Researcher: The target is the protein component of ribonuclease P from Gammaproteobacteria.

Target sequence: MNYRFTRAQRLLTPADYSRTFDHPFRSSDRYFTVLAKAQAEKGQGRLGLAIAKKQLKKAHDRNLVKRIVRESFRLQQEKLTGFDIVVLVKGNVSLDNRQLLHQSLKQHWERIEKL

Starting minibinder sequence: QRRTLREAIEALGRAAAEFRRFVKRRAPSELIDKFDEKFLAFIKAMSAFLDAIDREGPRSIDPRRFEREWERLIDLFLDAFLATEEARERLERQ

Predicted starting complex, target first:
């Protein structure tokens, strides 16, 4: 099994983004808001990321959070088949305790799997 | 391809209009002002992007031709969405 996050797993097209924001399943906590939309033609799950620059002003911190989210998505990709997913990173994110971020993301993924 | 991109941009515009209706009805004035700043930036960028698409003619749009404009538009849309979420969270704490 290939565990790396590939370009095919990225939510890239404008149509896919706009569909994802059209009445999606929404799961939210203090760190993330996660939106999920069933794909019209079911395939590998895809991920789009959004980070408010005002909340994480350092580029290093934004890149680190992106890596954390992408790794969590990659490790759970079998559960996320057939979905386009957008993760919105909130300003309450703390890089001092990355385990809490991983636990938060895992719970969001589990909620999507139960759909 | 040009219809698909225009339709996606217009769908984001409709979503942002729903954010605006929610914020204007419910949020305190300081959050309305914050949202309006983000909303106006998004609307301005959306209008300019649609104008640019219209100037390119009817044939085809190379996705790489507009990649930077699309990424910028998405950033501005998400800023408006996050301002809406801030307003929603404030109301839930009341």
């Amino acid at each position: 099994m290939n565990y790396r996050f590939t370009r095919a797993q990225r939510l890239l097209t404008p149509a896919d983004y706009s569909r994802t924001f059209d009445h999606p399943f929404r799961s939210s906590d203090r760190y993330f808001t996660v939106l999920a939309k069933a794909q019209a033609e079911k395939g590998q799950g895809r991920l789009g990321l959004a980070i408010a620059k005002k909340q994480l002003k350092k580029a290093h911190d934004r890149n680190l959070v992106k890596r954390i989210v992408r790794e969590s998505f990659r490790l759970q990709q079998e559960k996320l088949t057939g979905f386009d997913i957008v993760v919105l990173v909130k300003g309450n994110v703390s890089l001092d305790n990355r385990q809490l971020l991983h636990q938060s993301l895992k719970q969001h993924w589990e909620r999507i799997e139960k759909l | 391809q040009r219809r698909t991109l225009r339709e996606a941009i217009e769908a984001l515009g409709r979503a942002a209009a729903e954010f605006r209706r929610f914020v204007k009805r419910r949020a305190p004035s300081e959050l309305i002002d914050k949202f309006d700043e983000k909303f106006l930036a998004f609307i301005k960028a959306m209008s300019a992007f649609l104008d640019a698409i219209d100037r390119e003619g009817p044939r085809s749009i190379d996705p790489r031709r507009f990649e930077r404009e699309w990424e910028r538009l998405i950033d501005l849309f998400l800023d408006a969405f996050l301002a809406t979420e801030e307003a929603r969270e404030r109301l839930e704490r009341q």

Modeller: Every structure and binding effect discussed here is a computational prediction, not a measurement.

Researcher: What does F77H do in the binder's third helix?

Modeller: It ranks worse than the starting design, our reference. Binder Phe77 rests against target Phe21, whereas with histidine the complex has no reliable predicted arrangement. A smaller, more polar ring probably suits that hydrophobic partner less well.

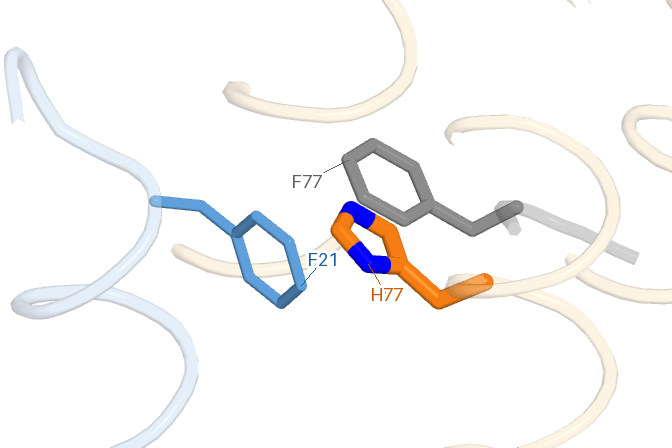
F77H beside target Phe21, with the old side chain gray, the new one orange and target residues blue. These views use one predicted model apiece and draw its polar contacts as dashes; the text goes by what most predictions agree on, which may be fewer bonds.

Researcher: And E85S, further along that helix?

Modeller: Computed binding goes down. Binder Glu85 forms a salt bridge with target Arg26, which short, uncharged serine cannot reproduce. The docking becomes uncertain, suggesting that this charge pair helps position the helix.

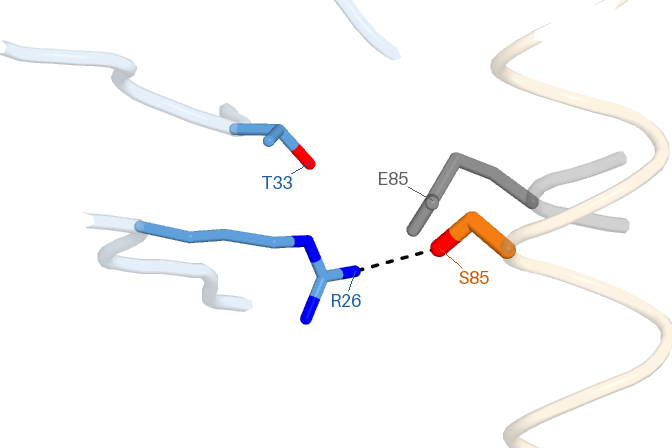
E85S with target Arg26 and Thr33.

Researcher: What about I74Q+F77L+L78Y+F81Y?

Modeller: The predicted effect is negative. In the reference, these third-helix residues cover the target's Tyr17, Phe21, Ala50 and Leu88. The variant reshapes that hydrophobic face and adds polar groups, and it cannot be placed with confidence. No single mutation can be blamed.

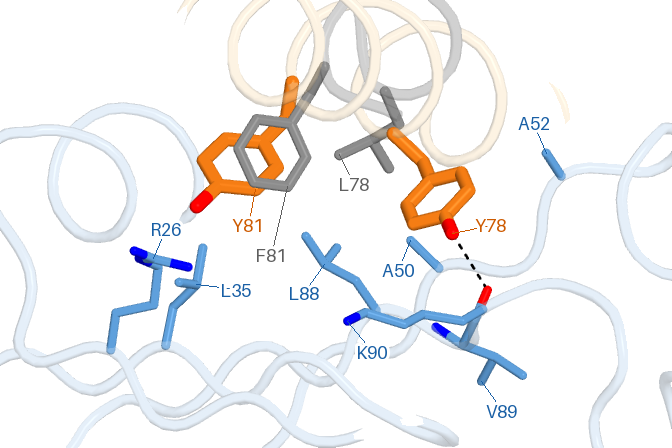
L78Y and F81Y near target Leu35, Ala50, Ala52 and Leu88.

Researcher: How does R2L+L78V+E85S+E89D fare?

Modeller: It comes out behind in the prediction, with no dependable binding geometry. Binder Arg2, in a loop, has no lasting target contact, but Leu78 meets target Ala50 and Leu88, and Glu85 and Glu89 pair with target Arg26 and Lys90. E85S is unfavorable alone, so this says little about its companions.

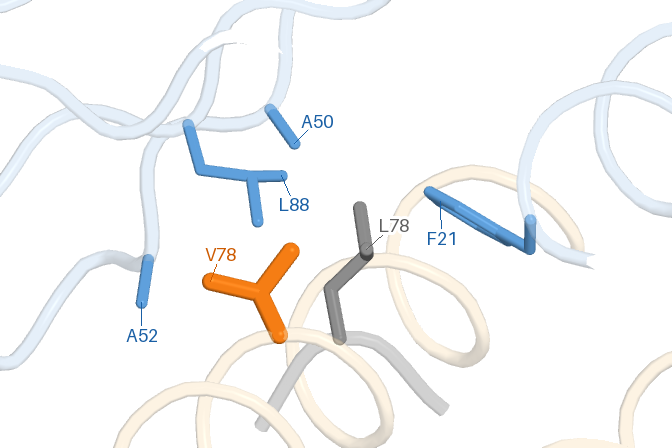
L78V among target Phe21, Ala50, Ala52 and Leu88.

Researcher: What happens with L5I in the first helix?

Modeller: The ranking is essentially unchanged, and the reference stays. Binder Leu5 leans on target Pro14; isoleucine keeps no consistent contact, and the binder shifts. That contact appears dispensable.

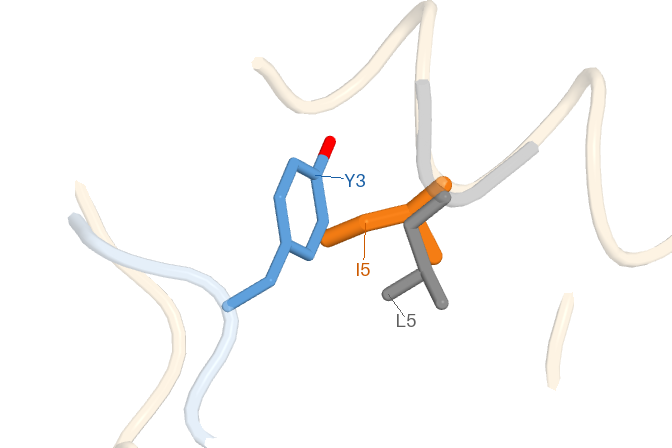
L5I near target Tyr3, with the old binder laid onto the new pose.

Researcher: And A8R+F77N+E85Q+E89A?

Modeller: This is expected to reduce affinity, and its placement is unresolved. Arginine replaces the binder's small Ala8 against target Pro14, asparagine removes the ring facing target Phe21, and the charges pairing with target Arg26 and Lys90 disappear. Any of these could contribute.

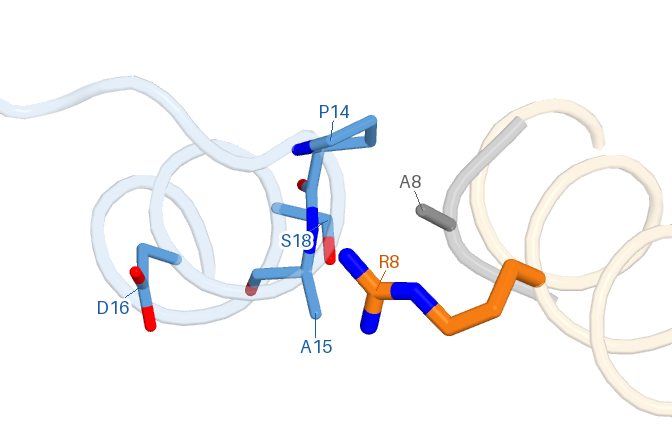
A8R near target Pro14, Ala15 and Ser18, with the variant laid onto the earlier design's pose.

Researcher: What does L78V do alone?

Modeller: Computed binding stays about level, so the reference is kept. The shorter valine gives up target Ala50 but retains target Leu88, while binder Glu85 settles against target Arg26. A smaller hydrophobic side chain seems acceptable here.

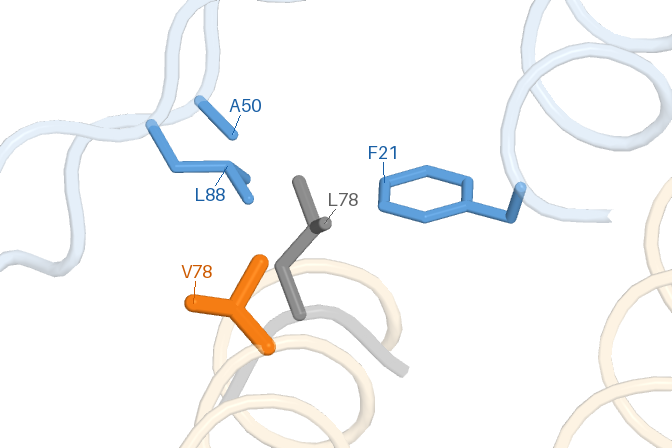
L78V with target Phe21, Ala50 and Leu88.

Researcher: And I74F, a helical turn earlier?

Modeller: It ranks far better and becomes the reference. Where isoleucine contacts target Tyr17, phenylalanine reaches both Tyr17 and Phe21. Its broad ring plausibly fills the space beside these aromatics more completely. Binder Glu85 also gains a hydrogen bond to target Thr33.

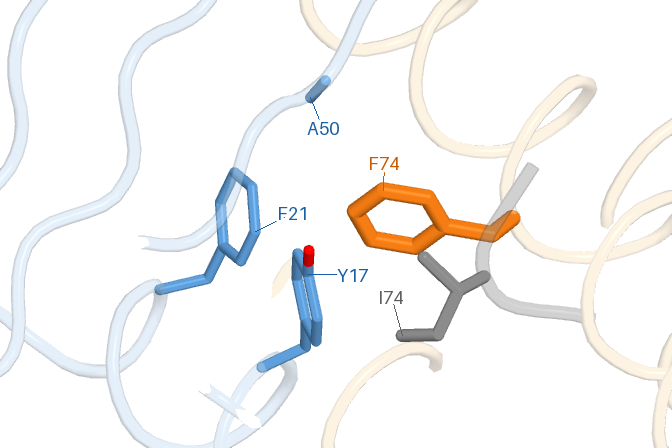
I74F with target Tyr17, Phe21 and Ala50.

Researcher: What is the effect of F81A on the same face?

Modeller: Computed binding goes down sharply. Binder Phe81 now spans target Phe21, Thr33 and Leu88, and alanine keeps only Phe21. The binder moves: its Leu5 and Ala8 leave target Pro14, and its Phe66 meets target Tyr3. The large ring seems to anchor the whole arrangement.

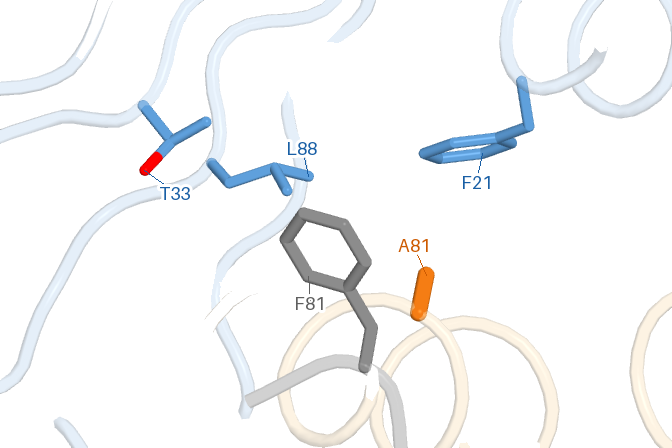
F81A with target Phe21, Thr33 and Leu88.

Researcher: How about L5F+F74I+L78Y+E89Y?

Modeller: The variant falls far behind in the prediction and finds no convincing placement. It undoes the favorable Phe74, puts larger rings opposite target Pro14 and Ala50, and removes the acid paired with target Lys90. The reversal probably matters, but the effects cannot be separated.

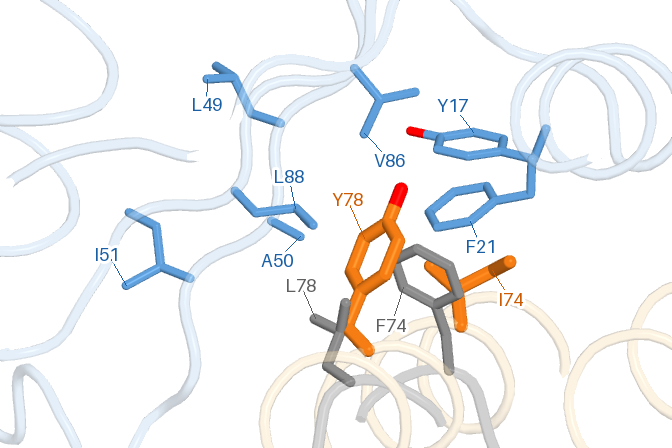
L78Y and F74I near target Tyr17, Phe21, Ala50 and Leu88.

Researcher: And A8S, back in the first helix?

Modeller: The predicted effect is neutral, and the reference stands. Binder Ala8 nestles against target Pro14 and Ala15. Serine keeps Pro14 and hydrogen-bonds to the Ala15 backbone, while binder Arg3 bonds to target Ser18. These bonds may merely repay the cost of taking polar groups out of water.

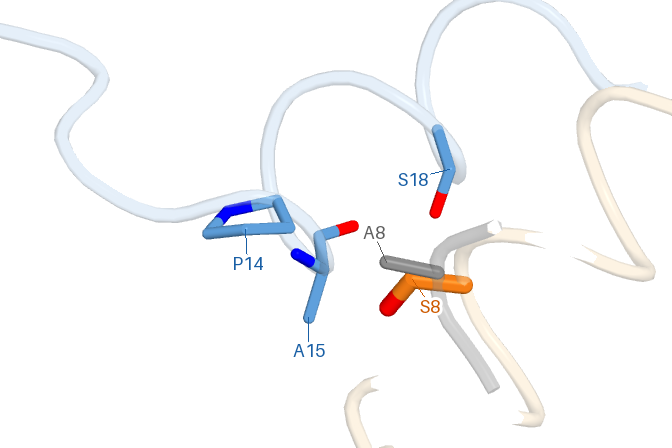
A8S with target Pro14, Ala15 and Ser18.

Researcher: What does E18R do in that helix?

Modeller: It is expected to enhance affinity, and it is carried forward. Binder Glu18 sits near target Asp22, acid against acid. Arginine instead forms a salt bridge with Asp22, hydrogen-bonds to the target's Phe21 backbone and lies against its His23. Replacing repulsion with attraction is a likely explanation.

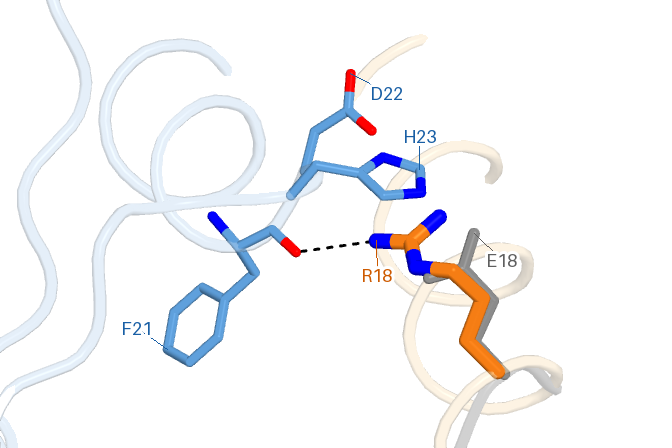
E18R with target Phe21, Asp22 and His23.

Researcher: And A8P+R18Y+R88Q+E92L?

Modeller: That ranks worse. Binder Pro8 keeps alanine's contacts and adds a backbone hydrogen bond to target Ser18, but Tyr18 retains only target His23, losing arginine's polar interactions. Gln88 removes a like charge near target Arg26, and Leu92 makes no stable contact. Binder Leu5, Leu12 and Phe81 also lose contacts, so the arginine may be only part of the story.

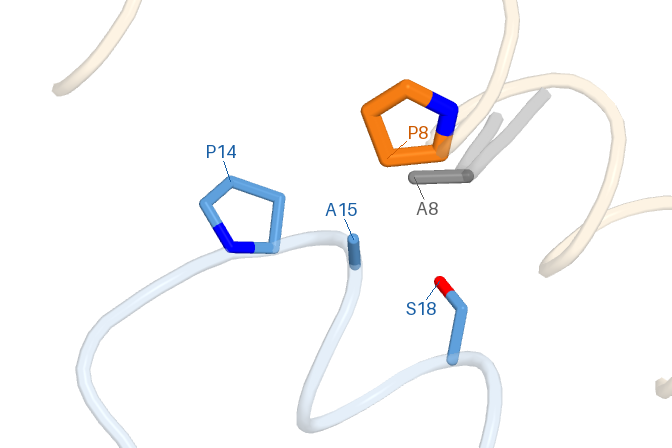
A8P with target Pro14, Ala15 and Ser18.

Researcher: What about E89D alone, late in the third helix?

Modeller: Computed binding goes up, making this the reference. Both acids form a salt bridge with target Lys90. With the shorter aspartate, binder Phe74 reaches target Ala50, Leu78 reaches target Ala52, and Asp75 hydrogen-bonds to the target's Lys53 backbone. Perhaps the helix sits closer.

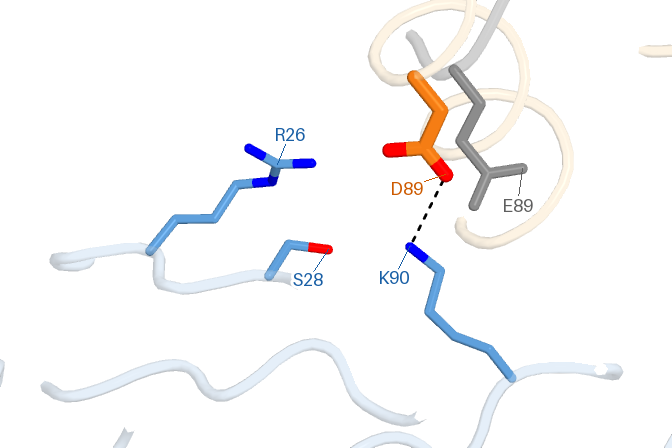
E89D with target Arg26, Ser28 and Lys90.

Researcher: How does F74Y compare?

Modeller: It comes out behind in the prediction. Tyrosine keeps target Tyr17 and Phe21 but loses Ala50, and the binder's contacts with target Ala15, Ala52 and Lys53 also go. The added hydroxyl may fit poorly in this largely nonpolar space.

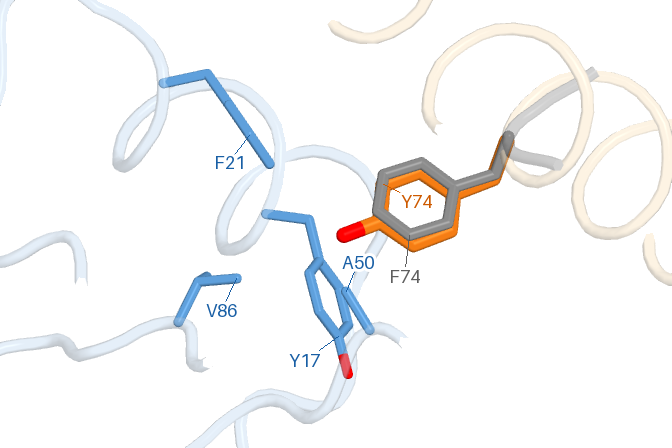
F74Y with target Tyr17, Phe21, Ala50 and Val86.

Researcher: And A11H in the first helix?

Modeller: The predicted effect is negative. Binder Ala11 only grazes target Ser18, whereas histidine presses against it and forms a hydrogen bond. However, binder Ala8 loses target Ala15, and Asp75 loses its bond to target Lys53. The extra bulk may disturb the fit, though the contacts do not settle the cause.

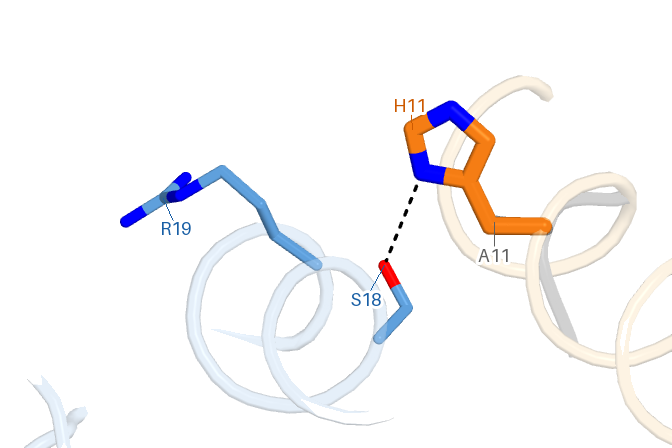
A11H with target Ser18 and Arg19.

Researcher: What happens with L12Y+A15W+R18N+E92H?

Modeller: It ranks much worse, with no trustworthy docking. Large rings replace binder Leu12, against target Ser18, and Ala15, just within reach of target Phe21. Asparagine removes the charge paired with target Asp22, while binder position 92 only brushes target Arg26. Crowding and the lost salt bridge are both plausible causes.

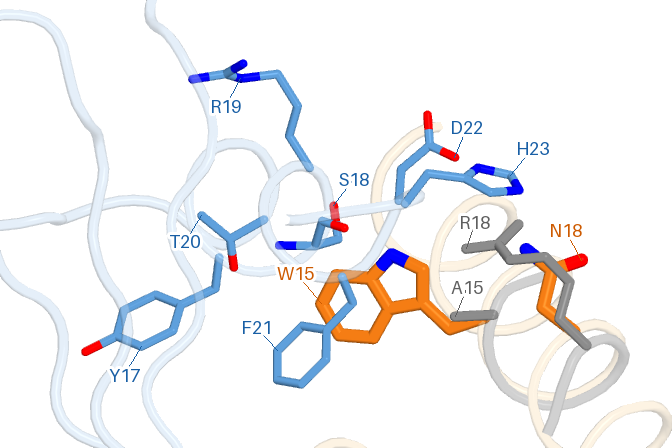
A15W and R18N near target Ser18, Phe21, Asp22 and His23, with the variant laid onto the earlier design's pose.

Researcher: And F19Y+S29P+K34E+K38Y, across the first and second helices?

Modeller: This comes out ahead in the prediction and becomes the reference. Binder Phe19 hardly reaches target Phe21, but tyrosine hydrogen-bonds to its backbone. Tyr38 removes a positive charge near target Lys54, while positions 29 and 34 make no persistent contact before or after. Binder Ala15 gains target Phe21 and Phe81 gains target Leu35, although Asp75 loses its hydrogen bond. The new bond and reduced repulsion may both help, but neither is isolated.

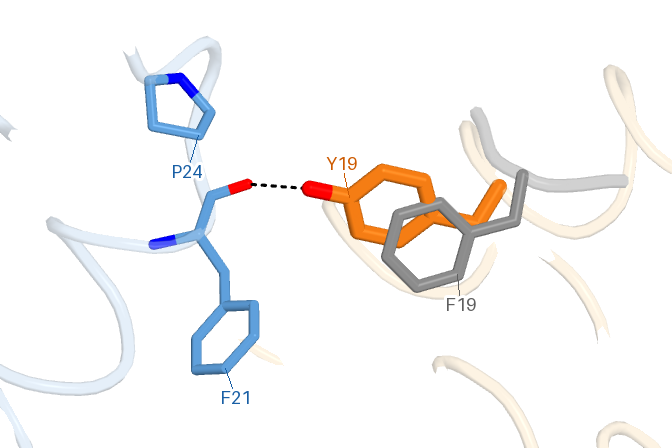
F19Y with target Phe21 and Pro24.

Researcher: What about A8L+L78Q+D79E+E92K?

Modeller: It is expected to reduce affinity greatly, and the binder's position becomes unclear. The variant enlarges binder Ala8 against target Pro14 and Ala15, puts polar glutamine opposite target Ala50, lengthens the acid paired with target Lys54, and adds positive charge near target Arg26. Their individual shares are unknown.

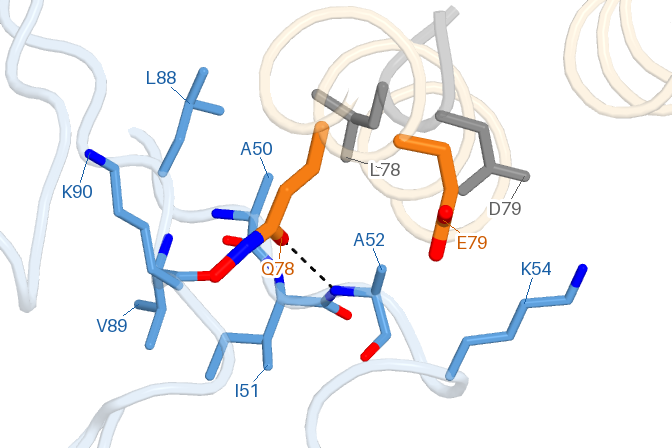
L78Q and D79E near target Ala50, Ala52, Lys54 and Leu88.

Researcher: Which design is best overall, and what does this target want?

Modeller: The best carries E18R+F19Y+S29P+K34E+K38Y+I74F+E89D. It ranks far better than the start, and its interface is predicted with confidence.

Final sequence: QRRTLREAIEALGRAAARYRRFVKRRAPPELIDEFDEYFLAFIKAMSAFLDAIDREGPRSIDPRRFEREWERLFDLFLDAFLATEEARDRLERQ

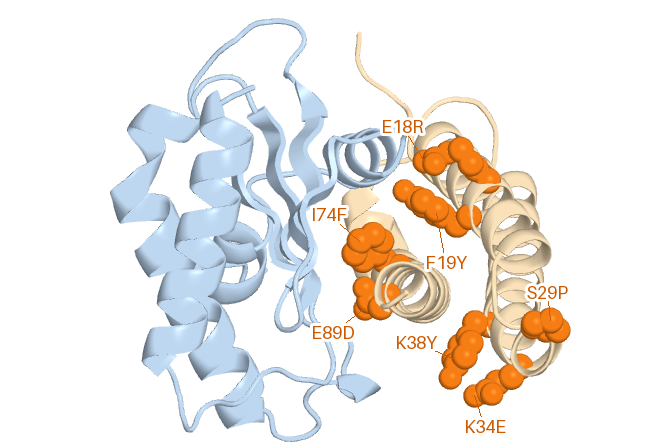
The final complex, with the target pale blue, the binder pale orange and side chains that differ from the start as orange spheres.

The predictions favor a hydrophobic center on the binder's third helix, with phenylalanines at 74, 77 and 81 covering target Tyr17, Phe21, Leu35, Ala50 and Leu88. Leucine or valine serves at 78. Around this center they favor acids facing the target's basic residues: Glu85 for Arg26, and aspartate over glutamate at 89 for Lys90. Binder Asp79 also pairs with target Lys54, though its contribution is not isolated.

On the first helix, they favor arginine at 18, near target Asp22 and His23. In the final model, this arginine and binder Tyr19 both hydrogen-bond to the target's Phe21 backbone, although the Asp22 salt bridge is no longer evident. Alanine or serine suits binder position 8, and alanine is preferred to histidine at 11.

The predictions argue against shrinking the central rings or making them more polar, removing the acid at 85, and placing an acid at 18. Extra bulk at 8, 12 and 15 also looks risky, though that evidence comes only from combined mutations.